The starting design was an antibody Fv directed at a DUF4878 domain-containing protein from Flavobacterium, or possibly one domain of it. It sat across an acidic helical surface and the neighboring strands, with the heavy chain on both and the light chain on the strands.

Target sequence: MIKYFTVIVFLFYNCTFAQQANNAAVENSIKANFSVKVLEAYEENSFSKLEDFYELLEMYSAKNTSNTLKKQLKERIDALCKENISVSDFFTSDKISVDRLLEKVASKELKFEVKNIQKVKTFGNYWTASYILTIQRDTETLQKNISQRIYFYPEAKTFGNKKKEVWSLFLGEME

Starting design: VH: EVQLQQSGAELVKPGASVKLSCTASGFTYTRSKTHWVKQRPEQGLEWIGRIKPITGAPRYDPKFQGKATITADTSSNSAYLQVSSLTSEDTAVYYCAREVNSTVTLVYWGQGTSVTVSS VL: DIQMTQTTSSLSASLGDRVTISCRASQDINNLVNWYQQKPDGTVKLLIYYANKLQSGVPSRFSGSGSGTDYSLTISNLEQEDVATYFCQQYWPDPWTFGGGTKLEIK

Structure prediction before any mutation:
Amino acid sequence: MIKYFTVIVFLFYNCTFAQQANNAAVENSIKANFSVKVLEAYEENSFSKLEDFYELLEMYSAKNTSNTLKKQLKERIDALCKENISVSDFFTSDKISVDRLLEKVASKELKFEVKNIQKVKTFGNYWTASYILTIQRDTETLQKNISQRIYFYPEAKTFGNKKKEVWSLFLGEME
Amino acid sequence: EVQLQQSGAELVKPGASVKLSCTASGFTYTRSKTHWVKQRPEQGLEWIGRIKPITGAPRYDPKFQGKATITADTSSNSAYLQVSSLTSEDTAVYYCAREVNSTVTLVYWGQGTSVTVSS
Amino acid sequence: DIQMTQTTSSLSASLGDRVTISCRASQDINNLVNWYQQKPDGTVKLLIYYANKLQSGVPSRFSGSGSGTDYSLTISNLEQEDVATYFCQQYWPDPWTFGGGTKLEIK
Repeated sequence: MIKYFTVIVFLFYNCTFAQQANNAAVENSIKANFSVKVLEAYEENSFSKLEDFYELLEMYSAKNTSNTLKKQLKERIDALCKENISVSDFFTSDKISVDRLLEKVASKELKFEVKNIQKVKTFGNYWTASYILTIQRDTETLQKNISQRIYFYPEAKTFGNKKKEVWSLFLGEME
Repeated sequence: EVQLQQSGAELVKPGASVKLSCTASGFTYTRSKTHWVKQRPEQGLEWIGRIKPITGAPRYDPKFQGKATITADTSSNSAYLQVSSLTSEDTAVYYCAREVNSTVTLVYWGQGTSVTVSS
Repeated sequence: DIQMTQTTSSLSASLGDRVTISCRASQDINNLVNWYQQKPDGTVKLLIYYANKLQSGVPSRFSGSGSGTDYSLTISNLEQEDVATYFCQQYWPDPWTFGGGTKLEIK
């Protein structure tokens, strides 16, 4: 258990320090190793995670959501996100943590819809997505234009008694 | 290739219910929202509602609340529309349509299912 | 609910013409407007989304414009295959709503 923890932390730090040098190599490896259809599937999955985030956030914002359900929703929202990302406060445009966003939307009875998602630019281990967010509260509708990073990296996953390397996707910062 | 195949034409009596199906091939249903659209003879298009795959929670035009029921079955990659307490006003072609992960709205459309309510 | 109004229900034009179909929303919808083509056989196809973006595989003679409450679809160099009914549709708030349609015929 300690060895796995050390290896994971070590890989994280090494990826961070070498990020600029590795961005071109990671992008070229993706293009060299994946068909157009596989890359499209990863892109579609990343957009689905954006939709999932706002669906869970909507459930979190319901007035009757119990504290037990809120904890479960927070765990699912955190699992979608890269650790320690900053997001927008949709009402002030300030950059805040995911935890702070959850506090601000709690019991507000918000309806979220994501529209017109598109991939704008690819960097080594993330791409930038732009999209339109509508937020309904009572009879009012707000529109926000959001640019957000979506990170991807290799991850070993177990299928039955075998391990396979897959690319995992995580939501990143709103810019 | 993405395709939406809808169930066949229905001839039904007033007061009954009908359940229409829409089956997708070529994409993962759990990630795509399905919409239902009504078109009466010689009339325009009416949005009935949609279903969000992760929650299974439908959204309806209030005009169809209680009249229409939208459900989904991710294991068969299908969505369903049930129309209850049928009247002559329910005689229409019903379309299913799917979004592409909220990138572009209703890109894929089924062929339509004709429902005729006849006394 | 947002009403989408296409005041022209029917339009006749000649091959090669430029045709403009108008659509008005009952309030500002922030360019969240689509245009659809419905062929006489019932086939429905997305042409334009987000007011002015051309859907993949749609001929470039189709274009969209507008902002606020006023939107339009333009078909340049009209062809026989363009005989159809054209619908605008807003997707800003729920419920989504369609215009009444504009039937295009060739003289």

The prefixes H: and L: mark the binder's heavy and light chains, and target residues have no prefix. Numbering is sequential along each chain. All structures and effects on binding were computed, so they are informed guesses and not measurements.

At the outset, H:Arg31 formed a salt bridge with Asp52, H:Arg59 with Glu58, and both H:Lys33 and H:Arg50 with Glu113. CDR-H3 lay against Glu44, Phe47, Glu51 and Ile117, while L:Tyr91 and L:Trp92 hydrogen-bonded to Lys115 through their backbones. Each new design was compared with the best one so far, called the template.

The first design combined H:Ala57Phe and H:Val104Ser, and was predicted to boost binding. Neither original residue had a stable contact. In CDR-H2, H:Phe57 now packed against Glu55, Glu58 and Met59, while in CDR-H3 the hydroxyl of H:Ser104 offered a hydrogen bond to the Asn116 backbone, something a valine side chain cannot do. H:Lys33 also switched partners from Glu113 to Glu51. Either mutation could have contributed, and both entered the template.

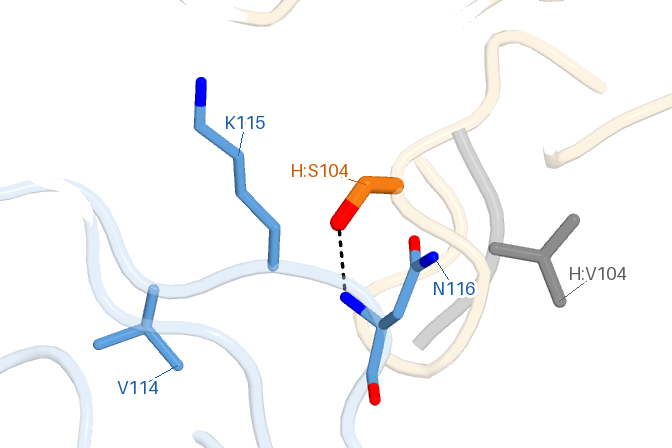
H:Val104Ser beside Val114, Lys115 and Asn116, with the old side chain gray, the new one orange and target residues blue. Dashes in these pictures mark polar contacts in a single prediction; some don't hold up in repeat predictions, and the text doesn't count them.

H:Lys52Arg, in CDR-H2, was predicted to boost binding on its own. The lysine had hydrogen-bonded to Ser48 and formed salt bridges with Glu51 and Asp52. Arginine kept these and added a salt bridge with Glu55. Its broad guanidinium group probably suited this cluster because it can engage several carboxylates at once. The mutation was carried forward.

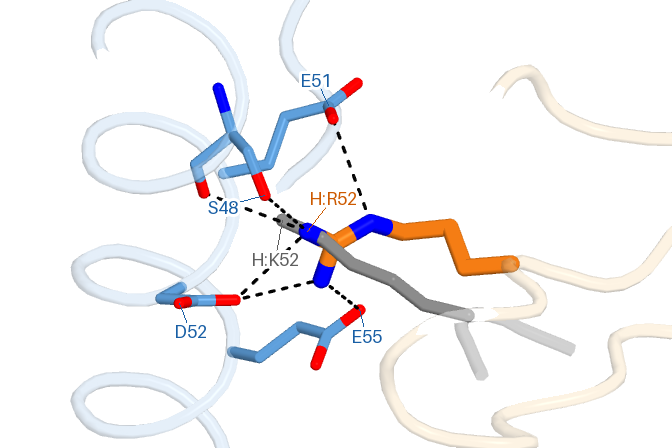
H:Lys52Arg with Ser48, Glu51, Asp52 and Glu55.

Pairing H:Ser104Tyr with L:Asn30Phe was predicted to diminish binding sharply. H:Ser104 had hydrogen-bonded to Asn116, whereas L:Asn30 in CDR-L1 had only grazed Gln143. The variant could not be placed reliably on the target, so its contacts were unknown. A bulky ring may not have fitted where serine did, but the two mutations could not be separated. The template was unchanged.

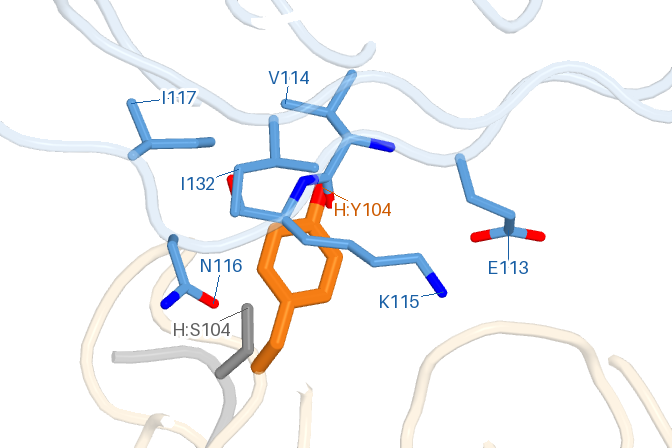
H:Ser104Tyr laid onto the template's pose, near the target stretch from Glu113 to Ile117 and Ile132.

For H:Asn101Tyr with L:Pro93Arg, the prediction was a boost in binding. H:Tyr101 kept the asparagine's backbone hydrogen bond with Ile117, packed against Glu44, Phe47, Glu51 and Ile117, and hydrogen-bonded to Glu51. In CDR-L3, proline had scarcely reached Lys115 and Gln136. L:Arg93 lay along Gln136 and Thr139 and hydrogen-bonded to Thr141 and the backbones of Asp138, Thr139 and Glu140. A long hydrogen-bond donor plausibly suited that turn, as a ring suited the surface around Phe47. Both mutations joined the template.

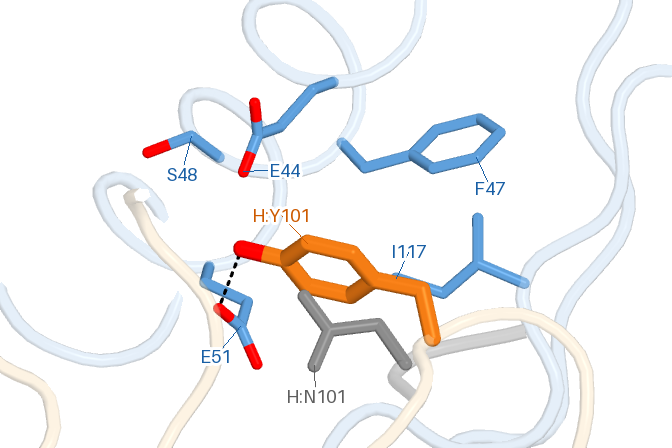
H:Asn101Tyr with Glu44, Phe47, Ser48, Glu51 and Ile117, the old binder laid onto the new pose.

H:Lys33His and H:Ser104Gly together were predicted to diminish binding greatly. In CDR-H1, lysine had bridged Glu51 and Glu113, but the shorter, mostly neutral histidine only brushed Glu51. Glycine lost serine's packing on Lys115 and its hydrogen bond to the Asn116 backbone. H:Tyr101 also lost its hold on Glu51 and its backbone bond with Ile117. The damage could have come from either site, and neither mutation was kept.

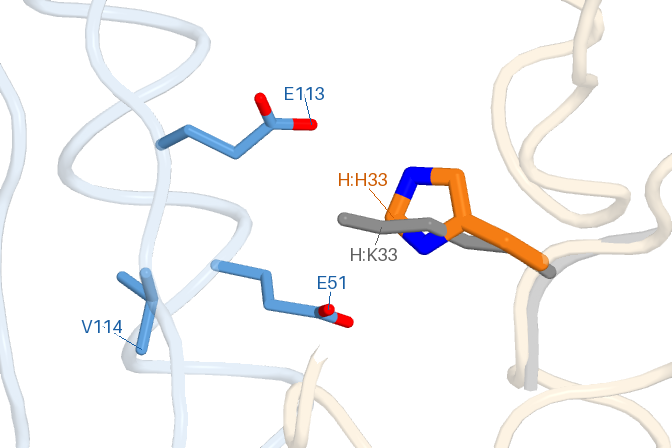
H:Lys33His with Glu51, Glu113 and Val114.

The CDR-H1 mutations H:Thr28Gly and H:Ser32Arg left predicted binding about the same. H:28 had no lasting contact before or after. H:Arg32 turned a marginal contact with Glu44 into a salt bridge, but exposed ion pairs compete with water and may add little. The template stayed.

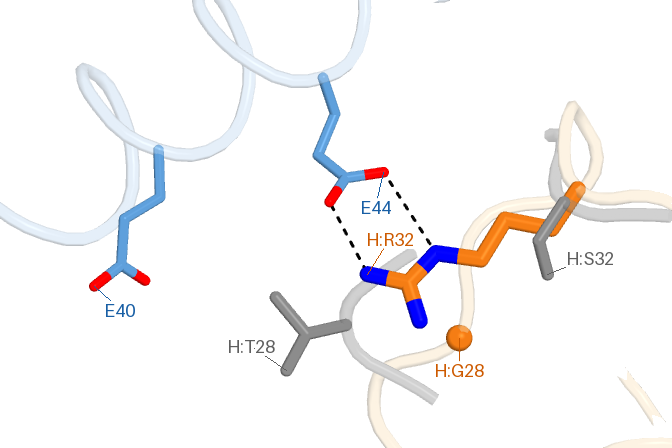
H:Ser32Arg and H:Thr28Gly with Glu40 and Glu44.

A design with H:Arg52Lys and H:Arg59Tyr was predicted to diminish binding severely. H:Lys52 gave up the bonds to Ser48 and the salt bridges with Glu51, Asp52 and Glu55, pairing instead with Glu58 and Glu113. Those had been the partners of H:Arg59, which had also bonded to the Phe112 backbone. H:Tyr59 only hydrogen-bonded to Glu58 and packed on Lys111. One lysine apparently could not cover the acidic surface that two arginines had spanned, and both arginines were retained.

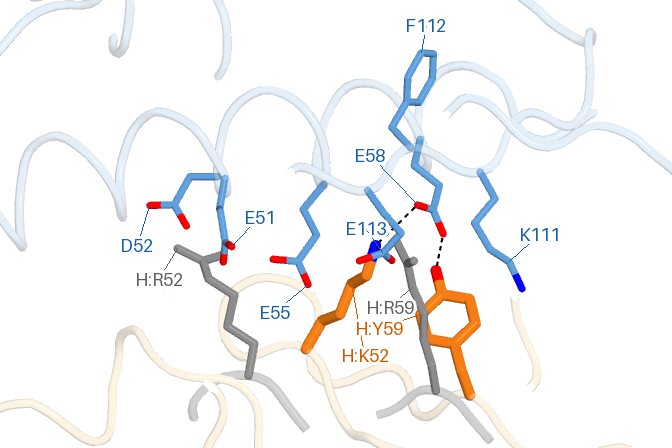
H:Arg52Lys and H:Arg59Tyr with Glu51, Asp52, Glu55, Glu58, Lys111, Phe112 and Glu113.

With H:Arg31Ser and L:Trp92Leu, predicted binding hardly moved. H:Arg31 had packed on Glu44 and Asn45 and bonded to Glu44 through its backbone, and serine still hydrogen-bonded to Glu44. Leucine kept tryptophan's packing on Thr141 but lost the contacts with Gln143 and Lys115. Neither large side chain seemed essential, though the template stayed as it was.

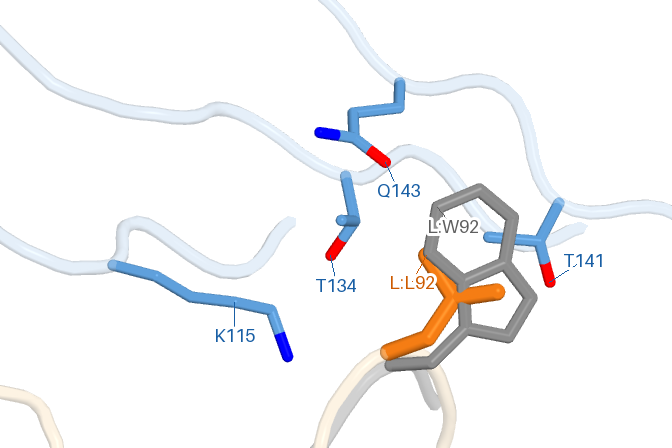
L:Trp92Leu with Lys115, Thr134, Thr141 and Gln143.

H:Thr28Ala with H:Arg31Ile was predicted to have little effect on binding. H:28 again made no stable contact, and isoleucine retained only the packing on Glu44. Together with the serine variant, this suggested that H:31 did not need a charge. Neither mutation was adopted.

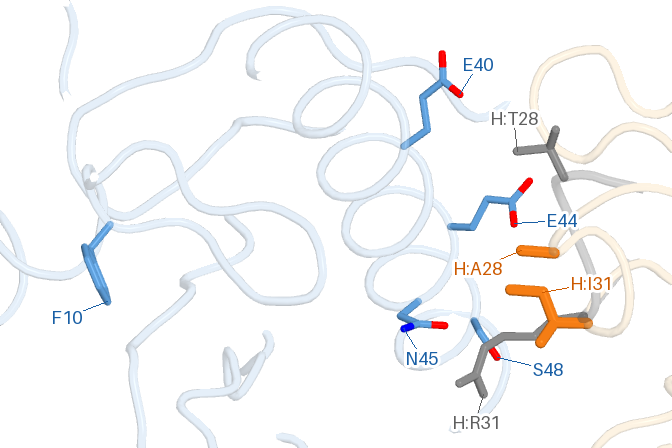
H:Arg31Ile and H:Thr28Ala with Phe10, Glu40, Glu44, Asn45 and Ser48.

H:Tyr101Phe alone left predicted binding essentially unchanged. Removing the hydroxyl cost the hydrogen bond to Glu51, and packing on Ile117 was also lost. The ring still rested on Glu44, Phe47 and Glu51, and the backbone bond with Ile117 survived. The hydroxyl thus appeared dispensable, although tyrosine remained in the template.

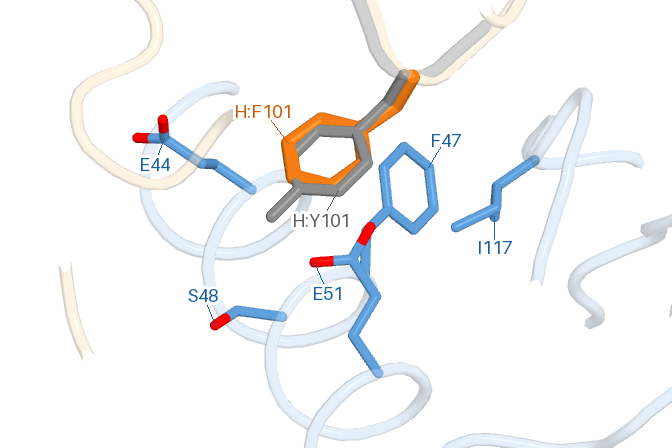
H:Tyr101Phe with Glu44, Phe47, Ser48, Glu51 and Ile117.

The single mutation L:Leu32Asp, in CDR-L1, was predicted to diminish binding greatly. Leucine had made only glancing contacts with Lys115, Ile132, Thr134 and Gln143, yet the aspartate variant had no reliable pose. Those light contacts did not explain so large a loss. Partly burying a carboxylate near Ile132 may have been costly despite the nearby lysine, or leucine may have supported the binder's own loops. Leucine was kept.

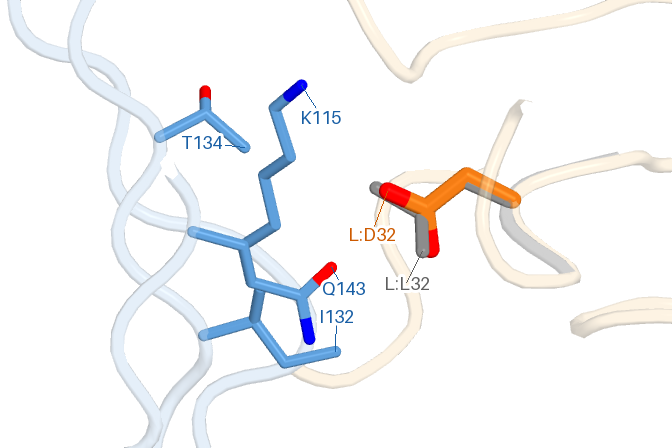
L:Leu32Asp laid onto the template's pose, with Lys115, Ile132, Thr134 and Gln143.

H:Thr55Ser with L:Trp96Tyr was predicted to boost binding. In CDR-H2, serine kept threonine's hydrogen bond to Glu55 but not its packing. In CDR-L3, tyrosine lightly touched Glu113 and Lys115, where tryptophan had made no stable contact. These small changes did not account for the gain, but the interface also shifted elsewhere. H:Tyr29 bonded to Glu43, H:Arg31 formed a salt bridge with Glu44, and H:Tyr101 moved its hydrogen bond from Glu51 to Glu44. Both mutations were carried forward.

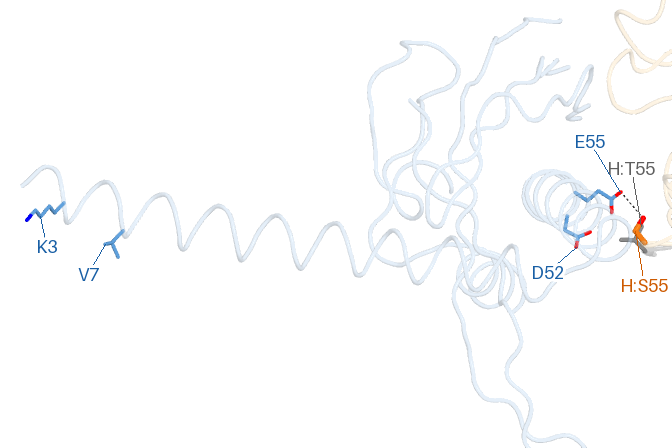
H:Thr55Ser with Lys3, Val7, Asp52 and Glu55.

The CDR-L3 pair L:Tyr91Gly and L:Tyr96Thr was predicted to diminish binding steeply. L:Tyr91 had packed on Lys115 and bonded to it through its backbone, with L:Tyr96 just within reach. No dependable pose emerged for the variant. Removing both rings may have left Lys115 unsupported or loosened the loop, and both tyrosines stayed.

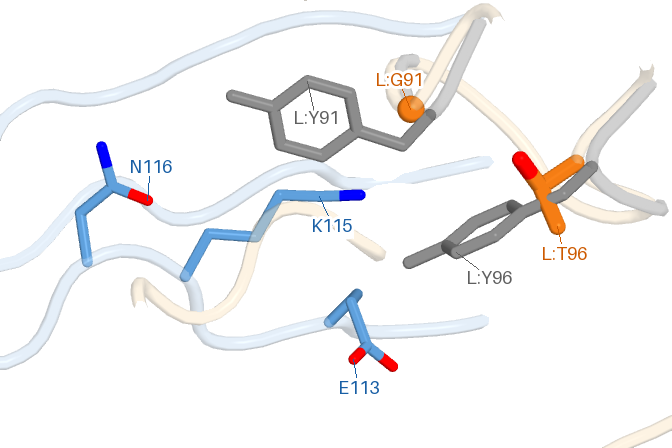
L:Tyr91Gly and L:Tyr96Thr laid onto the template's pose, with Glu113, Lys115 and Asn116.

L:Asn30Arg made no appreciable difference to predicted binding. Asparagine had hydrogen-bonded to Gln143 in this template, whereas arginine merely skimmed it, so that bond probably mattered little. The mutation was not adopted.

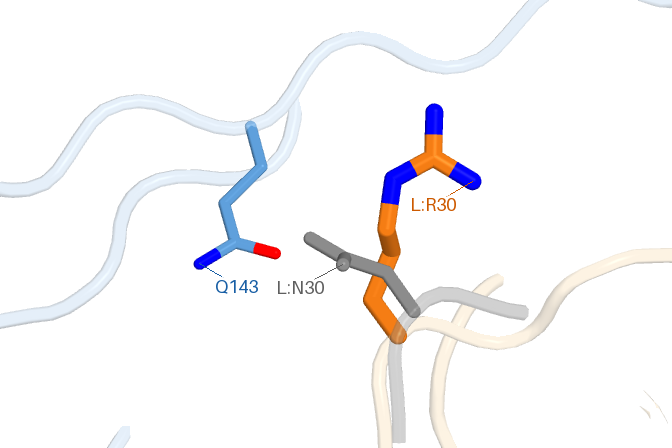
L:Asn30Arg with Gln143.

The best design overall carried H:Lys52Arg, H:Thr55Ser, H:Ala57Phe, H:Asn101Tyr, H:Val104Ser, L:Pro93Arg and L:Trp96Tyr. It was predicted to bind far better than the start, with a confidently modelled interface, although H:Phe57 no longer showed its earlier contacts.

Final design: VH: EVQLQQSGAELVKPGASVKLSCTASGFTYTRSKTHWVKQRPEQGLEWIGRIRPISGFPRYDPKFQGKATITADTSSNSAYLQVSSLTSEDTAVYYCAREVYSTSTLVYWGQGTSVTVSS VL: DIQMTQTTSSLSASLGDRVTISCRASQDINNLVNWYQQKPDGTVKLLIYYANKLQSGVPSRFSGSGSGTDYSLTISNLEQEDVATYFCQQYWRDPYTFGGGTKLEIK

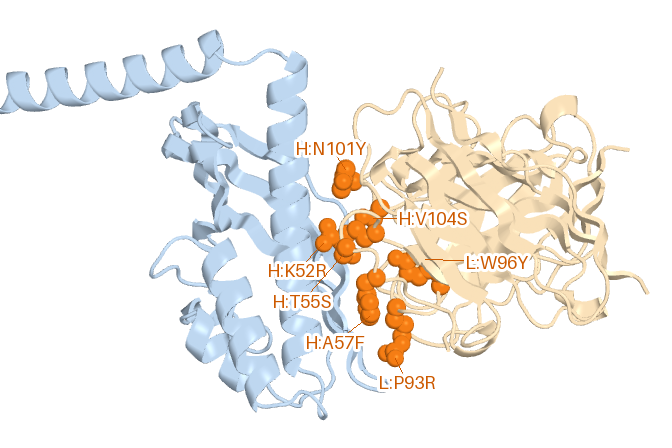
The final complex, with the target pale blue, the binder pale orange and side chains that differ from the start as orange spheres.

The predictions favored long, positive side chains facing the acidic surface formed by Glu51, Asp52, Glu55, Glu58 and Glu113. The clearest case was arginine at H:52, accompanied by H:Lys33, H:Arg50 and H:Arg59. They also favored an aromatic ring at H:101 against Phe47, a small hydroxyl side chain at H:104 beside Asn116, tyrosine at L:91 against Lys115, and arginine at L:93 for the turn from Asp138 to Thr141. Most of these preferences came from paired mutations and were therefore less certain.

H:28, H:31, H:32 and L:92 tolerated the mutations tried, as L:30 tolerated arginine, and an extra salt bridge to Glu44 brought no evident benefit. The changes to avoid, on these predictions, were aspartate at L:32 and the combinations that removed central positive charges, replaced H:Ser104 with tyrosine or glycine, or stripped the rings from L:91 and L:96.